Engineer: What is the target?

Analyst: A tRNA nucleotidyltransferase from Gammaproteobacteria, possibly just one domain of it. Its site is mostly helical, with some adjoining loop residues. All the structures and binding effects here are computed, and none is measured.

Engineer: The target sequence is: MKDYLLSLLLDLDGIEQDPYYHPEGDALFHSLQVFQHAHQQSDQPLLWAAALFHDVGKACGSKEHDKVGADMLRGVLNERIVWLVEHHLDLLIAPSQTKRKLRKHSLQLKQLQQLRHWDLSGREFNAEVISPQQAITLLDPYFTQIVA

The starting binder, a 69-residue minibinder, is: SPLDAFIRTYGYFKARVGESPGMRRRAIRTASALVRYLEEARYDDPELARAAREAIPEWKRFIEEAKRM

Backbone model:
Amino acid sequence: MKDYLLSLLLDLDGIEQDPYYHPEGDALFHSLQVFQHAHQQSDQPLLWAAALFHDVGKACGSKEHDKVGADMLRGVLNERIVWLVEHHLDLLIAPSQTKRKLRKHSLQLKQLQQLRHWDLSGREFNAEVISPQQAITLLDPYFTQIVA
Amino acid sequence: SPLDAFIRTYGYFKARVGESPGMRRRAIRTASALVRYLEEARYDDPELARAAREAIPEWKRFIEEAKRM
């Protein structure tokens, strides 16, 4: 299982992103920054994993990478993580509609808002990041919570 | 199941393996992770167990062929 998850992260190495929205460039570098923000600012391993893997679908191109990434993770990661990855663009694309849809699901809305915040924060040009292997090692004690 | 996820991911990359060395590399990496998973797994379903054992040589053959492209 860890081999598969590591392979998904390594597949992001060298994937260029739109420089207008992503001055940091590299999708793996971005994903590691987002993970570090989540790890530093939350005690919820589900959110750490959602942050780390949210962009894995970009290895197939940018079109619907939220849905593609969720497909890559479905059956491997916890359903809440897959849901967060699948919907992580909703607050960008349709913020009012998303808040209306989730008005009776305050935990899910809060988690999407937290993930969106970290996604925006993980765009520093010169940040120092841990390796993808180290990121998976930090998740290892919590694997029973984060796997399907 | 984890097997279904591996197969979907492999499918995403394999469909585009001719488009770039990057897609070929990703298909190889995913296929390699799939083979390791299949070799380590235990299956309660006899049909799945047989299909998994039969598929390993095919994925290994793909990996070797893709490395020569």
């Amino acid at each position: 299982m860890k081999d598969y998850l590591l392979s998904l992260l390594l597949d992001l190495d060298g994937i260029e992103q739109d420089p207008y929205y992503h001055p940091e460039g590299d999708a793996l570098f971005h994903s590691l920054q987002v993970f570090q923000h989540a790890h530093q600012q939350s005690d919820q391993p589900l959110l750490w994993a959602a942050a780390l893997f949210h962009d894995v679908g970009k290895a197939c191109g940018s079109k619907e990478h939220d849905k593609v990434g969720a497909d890559m993770l479905r059956g491997v990661l916890n359903e809440r993580i897959v849901w967060l990855v699948e919907h992580h663009l909703d607050l960008l694309i349709a913020p009012s509609q998303t808040k209306r849809k989730l008005r009776k699901h305050s935990l899910q809305l809060k988690q999407l808002q937290q993930l969106r915040h970290w996604d925006l924060s993980g765009r520093e040009f010169n940040a120092e990041v841990i390796s993808p292997q180290q990121a998976i090692t930090l998740l290892d004690p919590y694997f029973t919570q984060i796997v399907a | 199941s984890p097997l279904d996820a591996f197969i979907r991911t492999y499918g995403y990359f394999k469909a585009r393996v001719g488009e770039s060395p990057g897609m070929r590399r990703r298909a190889i990496r995913t296929a390699s992770a799939l083979v390791r998973y299949l070799e380590e797994a235990r299956y309660d379903d006899p049909e799945l167990a047989r299909a998994a054992r039969e598929a390993i040589p095919e994925w290994k053959r793909f990996i070797e062929e893709a490395k020569r492209m």

That is our first reference. Following the swap T9I in helix 1, how does the mutant compare?

Analyst: It is predicted to bind worse. Binder Thr9 packs against target Tyr4 and Met72 and hydrogen-bonds to Tyr4. Isoleucine keeps the packing but has no hydroxyl for that bond, and binder Tyr12 also loses its hydrogen bond to target Asp71. A small polar side chain seems to fit better here.

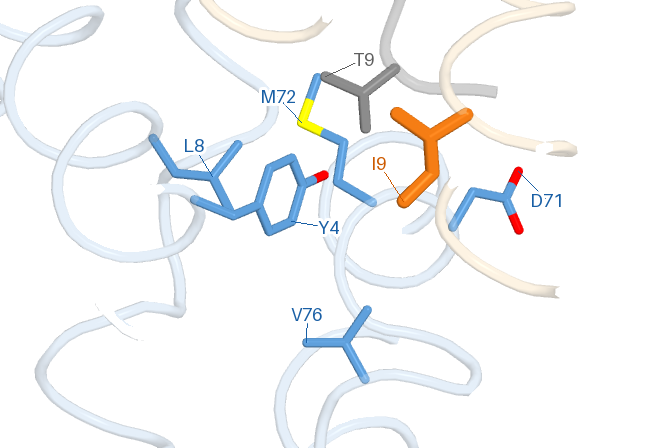
The T9I swap near target Tyr4 and Met72, with the old side chain gray, the new one orange and target residues blue. These views use one predicted model apiece and draw its polar contacts as dashes; a bond that most other predictions lack is treated as absent in the text.

Engineer: Is R29L, in helix 2, expected to increase affinity?

Analyst: No, a large decrease is expected. Binder Arg29 lies against target Ser7 and Leu10 and forms a salt bridge with Asp11. With leucine, no reliable bound arrangement emerges, plausibly because a short, uncharged side chain cannot pair with that carboxylate.

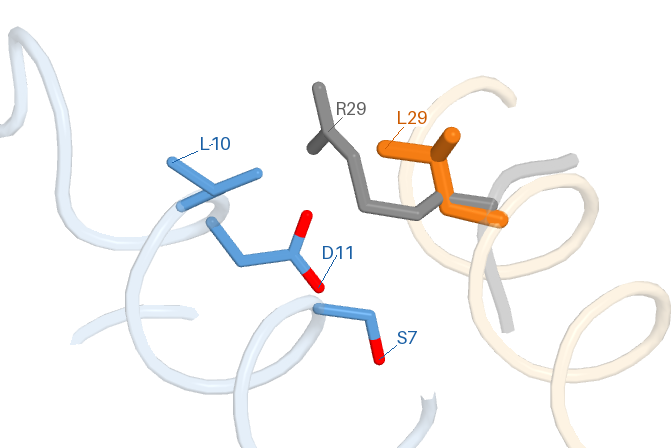
The R29L swap beside target Ser7, Leu10 and Asp11.

Engineer: How would you characterise the impact of T9K on the bound state?

Analyst: It is strongly destabilised in the prediction. Lysine still touches target Tyr4 and reaches Leu8, Ser7 and Asp11, even forming a salt bridge with the aspartate. But it gives up threonine's hydrogen bond to Tyr4 and contact with Met72, and binder Phe13 also leaves Met72. The new bonds apparently cannot pay for a long, charged chain in this spot.

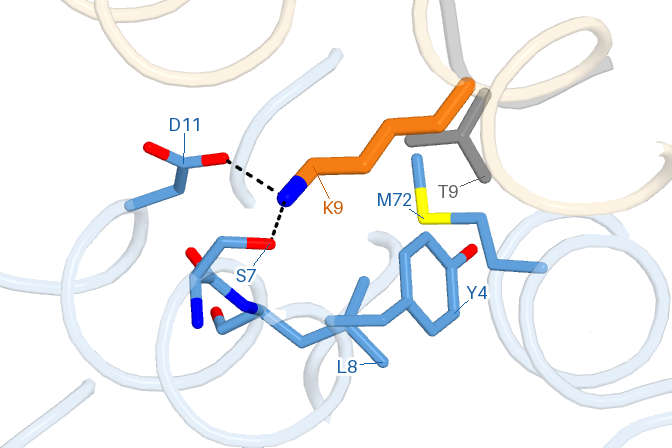
The T9K swap among target Tyr4, Ser7, Leu8, Asp11 and Met72.

Engineer: Following F13Y, in helix 1, how does binding compare with the reference?

Analyst: It is predicted to be far better, so this mutant becomes the reference. Binder Phe13 rests on target Asp11, Ala59, Cys60 and Met72. Tyrosine keeps most of that packing and adds a hydrogen bond to Asp11, which also gains one from binder Thr30. The hydroxyl likely suits a place where a nonpolar patch borders a carboxylate.

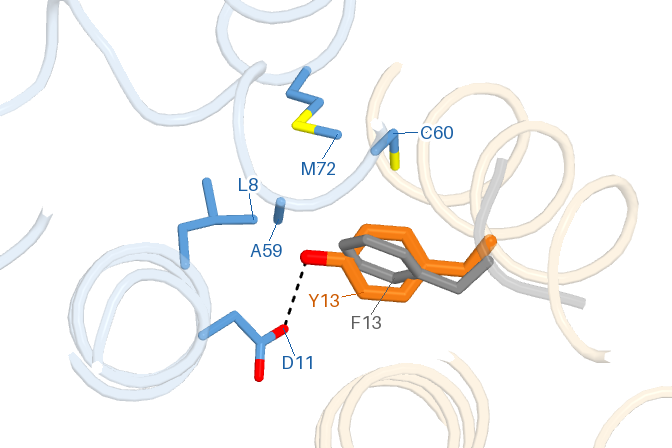
The F13Y swap with target Asp11, Ala59, Cys60 and Met72.

Engineer: Are A5D and Y12M together, both in helix 1, expected to raise affinity?

Analyst: No, a steep drop is expected, and the complex cannot be placed with confidence. In the reference, binder Ala5 only grazes target Tyr4, Asp71, Met72, Arg74 and Val76, while binder Tyr12 packs against Val68 and Asp71 and hydrogen-bonds to the latter. Aspartate may put a charge in a partly nonpolar recess, and methionine cannot donate that bond. Either could be responsible.

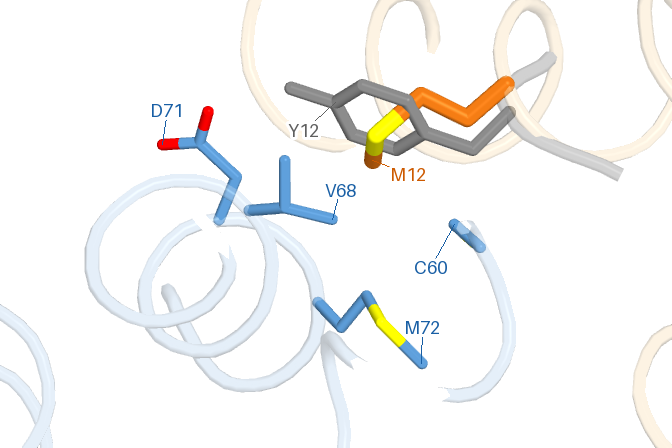
The Y12M swap near target Val68 and Asp71.

Engineer: What do R29I and Y37I, in helix 2, do to the bound state?

Analyst: They are predicted to destabilise it severely. Binder Arg29's hold on target Ser7, Leu10 and Asp11 disappears, as does binder Tyr37's contact with Met1. Neither isoleucine stays in touch with the target. The binder shifts, and helix 1 loses packing on target Asp71 and Met72. The swaps cannot be separated, though the result echoes R29L.

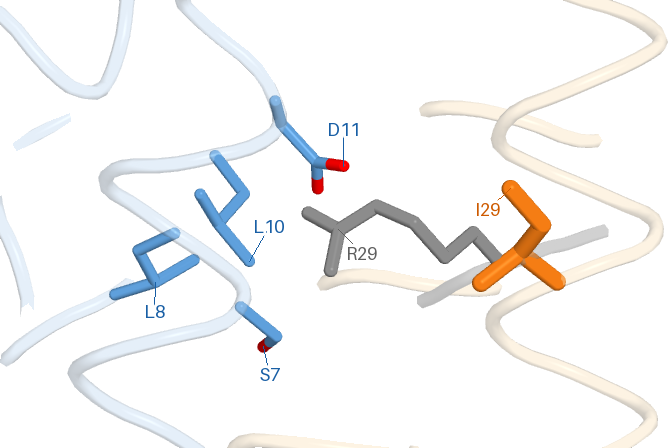
The R29I swap beside target Ser7, Leu10 and Asp11.

Engineer: How does the A5Y mutant compare with the reference?

Analyst: Its modelled binding is far worse, with no dependable bound arrangement. Alanine makes only glancing contact, but target Tyr4, Met72 and Val76 are close by. There is probably no room for an aromatic ring.

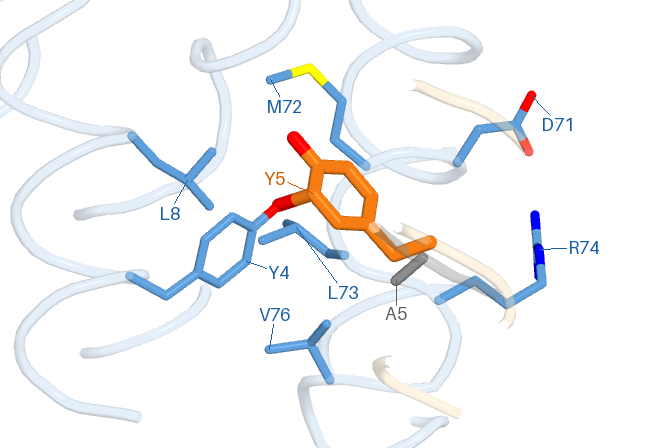
The A5Y swap among target Tyr4, Asp71, Met72, Arg74 and Val76.

Engineer: Is A5V with Y12H expected to increase affinity?

Analyst: Yes, an increase is expected, and both swaps enter the reference. Valine turns alanine's light touch into packing against target Tyr4, Met72 and Val76. Histidine, like tyrosine, contacts target Val68 and hydrogen-bonds to Asp71, while binder Arg8 gains a salt bridge with Asp71. Modest filling and a compact polar ring may both help, but neither is tested alone.

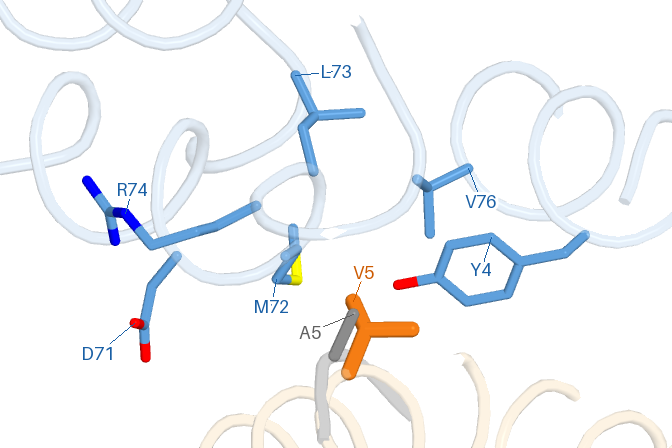
The A5V swap facing target Tyr4, Met72 and Val76.

Engineer: What is the impact of F6Y in helix 1 plus Y37E on the bound state?

Analyst: The prediction is a large destabilisation. Either ring at binder position 6 packs against target Tyr4. Binder Tyr37, in this reference, lies against target Asp3 and Tyr4 and hydrogen-bonds to their backbone, whereas glutamate makes no lasting contact. Losing the ring and bringing a negative charge near Asp3 could explain it, though F6Y may contribute.

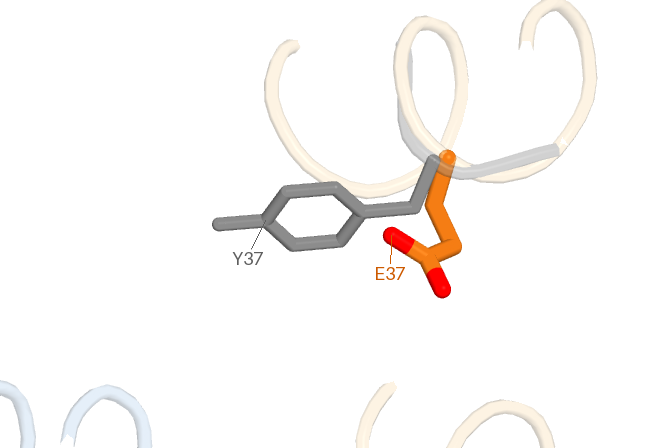
The Y37E swap, with the old binder laid onto the new pose and no target residue close enough to draw.

Engineer: Following V5I, together with L34F in helix 2, how does the binder compare?

Analyst: It is predicted to bind far worse. Isoleucine leaves valine's place against target Tyr4, Met72 and Val76 for Arg74 and Gly75. Phenylalanine touches Tyr4, as leucine does, but the binder shifts. Binder Arg8 loses its bonds to the backbone of target Asp71 and Arg74 and ends up near Arg74's positive charge. I infer crowding from one or both larger side chains.

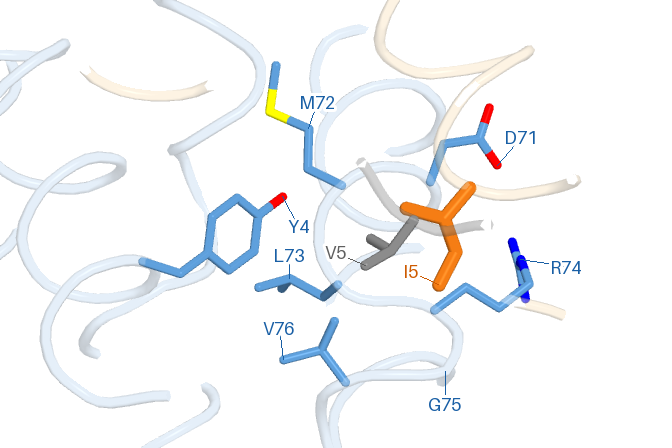
The V5I swap near target Tyr4, Met72, Arg74, Gly75 and Val76.

Engineer: Is R8Q, in helix 1, expected to strengthen binding?

Analyst: No, a decrease is expected. Binder Arg8 forms a salt bridge with target Asp71 and hydrogen-bonds to the backbone of Asp71 and Arg74. Glutamine retains only the packing on Asp71, presumably because it lacks arginine's reach and charge.

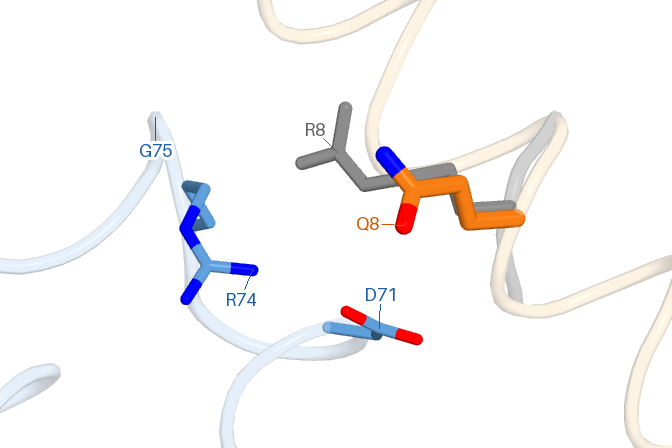
The R8Q swap beside target Asp71, Arg74 and Gly75.

Engineer: How does P46E, in helix 3, affect the bound state?

Analyst: It is essentially unaltered in the prediction. Neither proline nor glutamate makes lasting contact with the target, which probably explains why. The reference stays as it is.

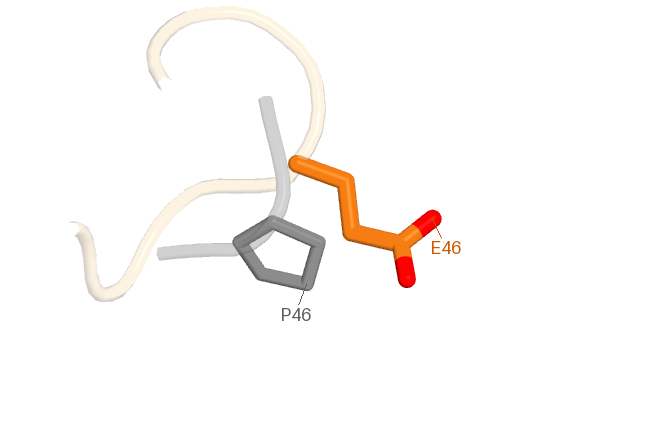
The P46E swap, with no target residue close enough to draw.

Engineer: With V5A and L34A, how does the mutant compare with the reference?

Analyst: It is predicted to bind better, and it becomes the reference. Binder position 5 returns to a light touch, while Ala34 still meets target Tyr4. Binder Thr30 gains packing on Tyr4, and binder Arg29 on Ser7 and Leu10, although binder Thr9 lets go of Tyr4. Less bulk may let helix 2 settle closer, but neither swap can take the credit alone. Evidently Val5's packing and Thr9's hydrogen bond are not indispensable.

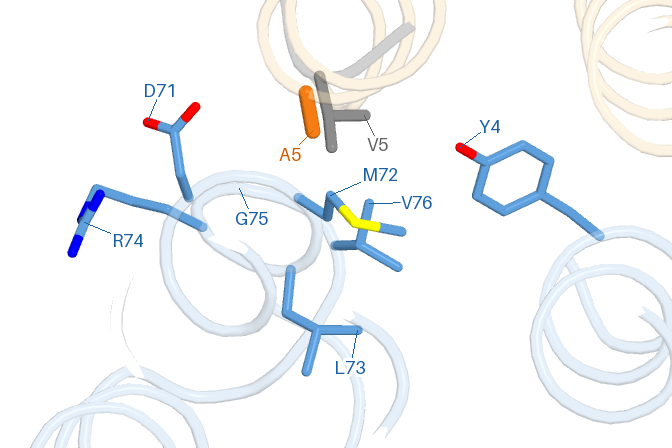
The V5A swap near target Tyr4, Met72, Arg74 and Val76.

Engineer: Is T30S, in helix 2, expected to increase affinity?

Analyst: No, a large decrease is expected. Binder Thr30 packs against target Tyr4 and hydrogen-bonds to Ser7 and Asp11. Serine also has a hydroxyl, yet sustains none of these contacts, and binder Ala33 leaves Tyr4 too. Threonine's methyl group probably supplies packing while holding the hydroxyl in position. Renewed bonds from binder Ala5 and Thr9 to Tyr4 do not compensate.

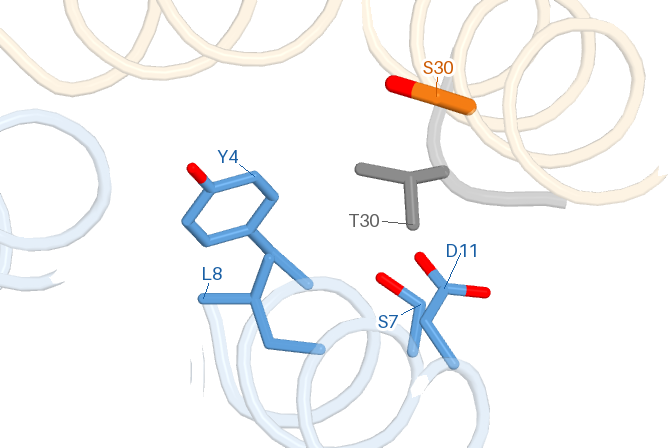
The T30S swap with target Tyr4, Ser7 and Asp11.

Engineer: How would you characterise the impact of K14E in helix 1 and G22A in helix 2?

Analyst: The modelled bound state is about as stable as before. Neither position holds a contact with the target, before or after. Binder Arg26 gains a hydrogen bond to the backbone of target Asp11, without evident benefit, so neither swap is carried forward.

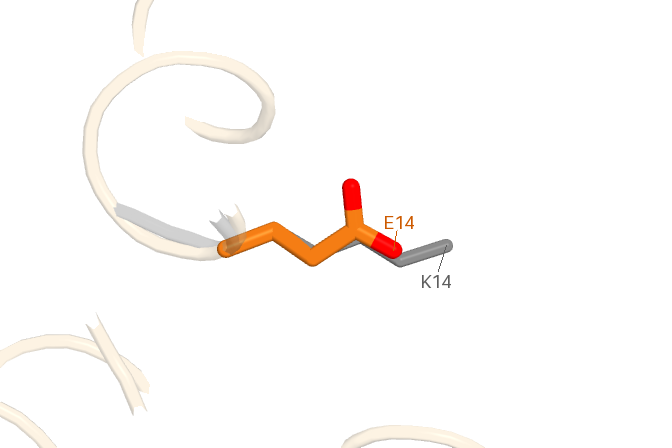
The K14E swap, with no target residue near enough to be shown.

Engineer: Following K14E with A15P, also in helix 1, how does binding compare?

Analyst: It is predicted to be far worse, and no trustworthy bound arrangement emerges. Neither binder Lys14 nor Ala15 steadily touches the target, so direct contacts do not explain this. Since K14E is tolerated alongside G22A, proline is the likelier cause. It lacks a backbone NH and could distort the helix carrying binder His12, Tyr13 and Arg16.

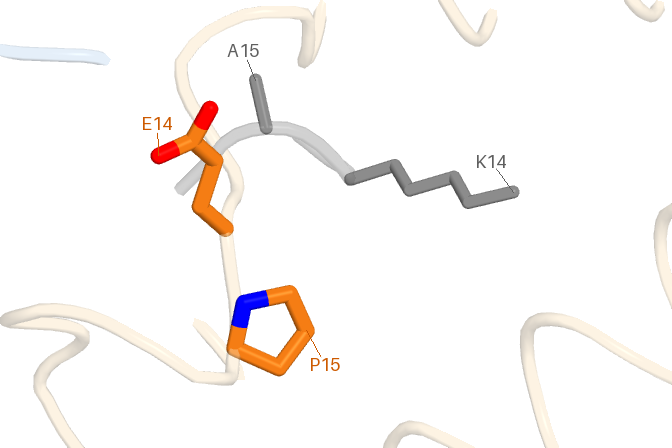
The A15P and K14E swaps, with the mutant laid onto the earlier design's pose and no target residue close enough to draw.

Engineer: Which design comes out best overall?

Analyst: The one carrying Y12H, F13Y and L34A, with position 5 back at alanine. It has a confidently modelled interface and is predicted to bind far better than the start.

Its sequence is: SPLDAFIRTYGHYKARVGESPGMRRRAIRTASAAVRYLEEARYDDPELARAAREAIPEWKRFIEEAKRM

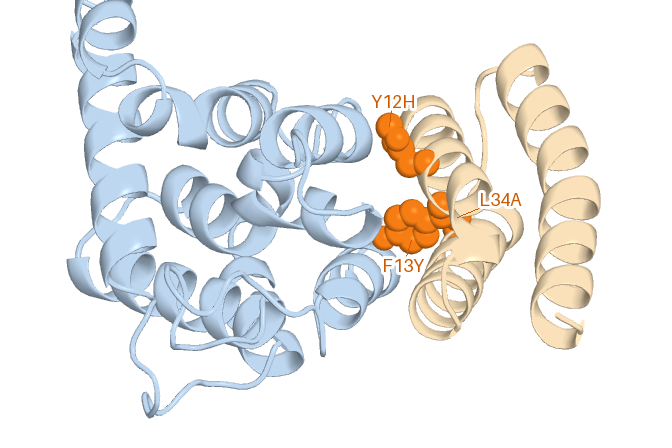
The whole final complex, with the target pale blue, the binder pale orange and side chains that differ from the start as orange spheres.

Engineer: So what does this target want from a binder?

Analyst: The predictions favor polar partners for its aspartates, supported by close packing. Target Asp11 is served by binder Tyr13's hydroxyl, Arg29's positive charge and Thr30's hydroxyl, with that threonine also packing on target Tyr4. Target Asp71 pairs with arginine at binder position 8 and a hydrogen-bonding ring at 12, histidine in the best design. Binder Arg16 and Arg26 add contacts around target Ala59 and Cys60, though neither is tested by a swap.

Around target Tyr4 and Met72, the predictions favor compact side chains: alanine or valine at binder position 5, threonine at 9 and alanine at 34. The rings of binder Phe6 and Tyr37 look worth keeping, although they change only in paired swaps. The things to avoid are bulk at position 5, isoleucine or lysine at 9, removing the charge at 8 or 29, trimming Thr30 to serine, and probably proline within helix 1.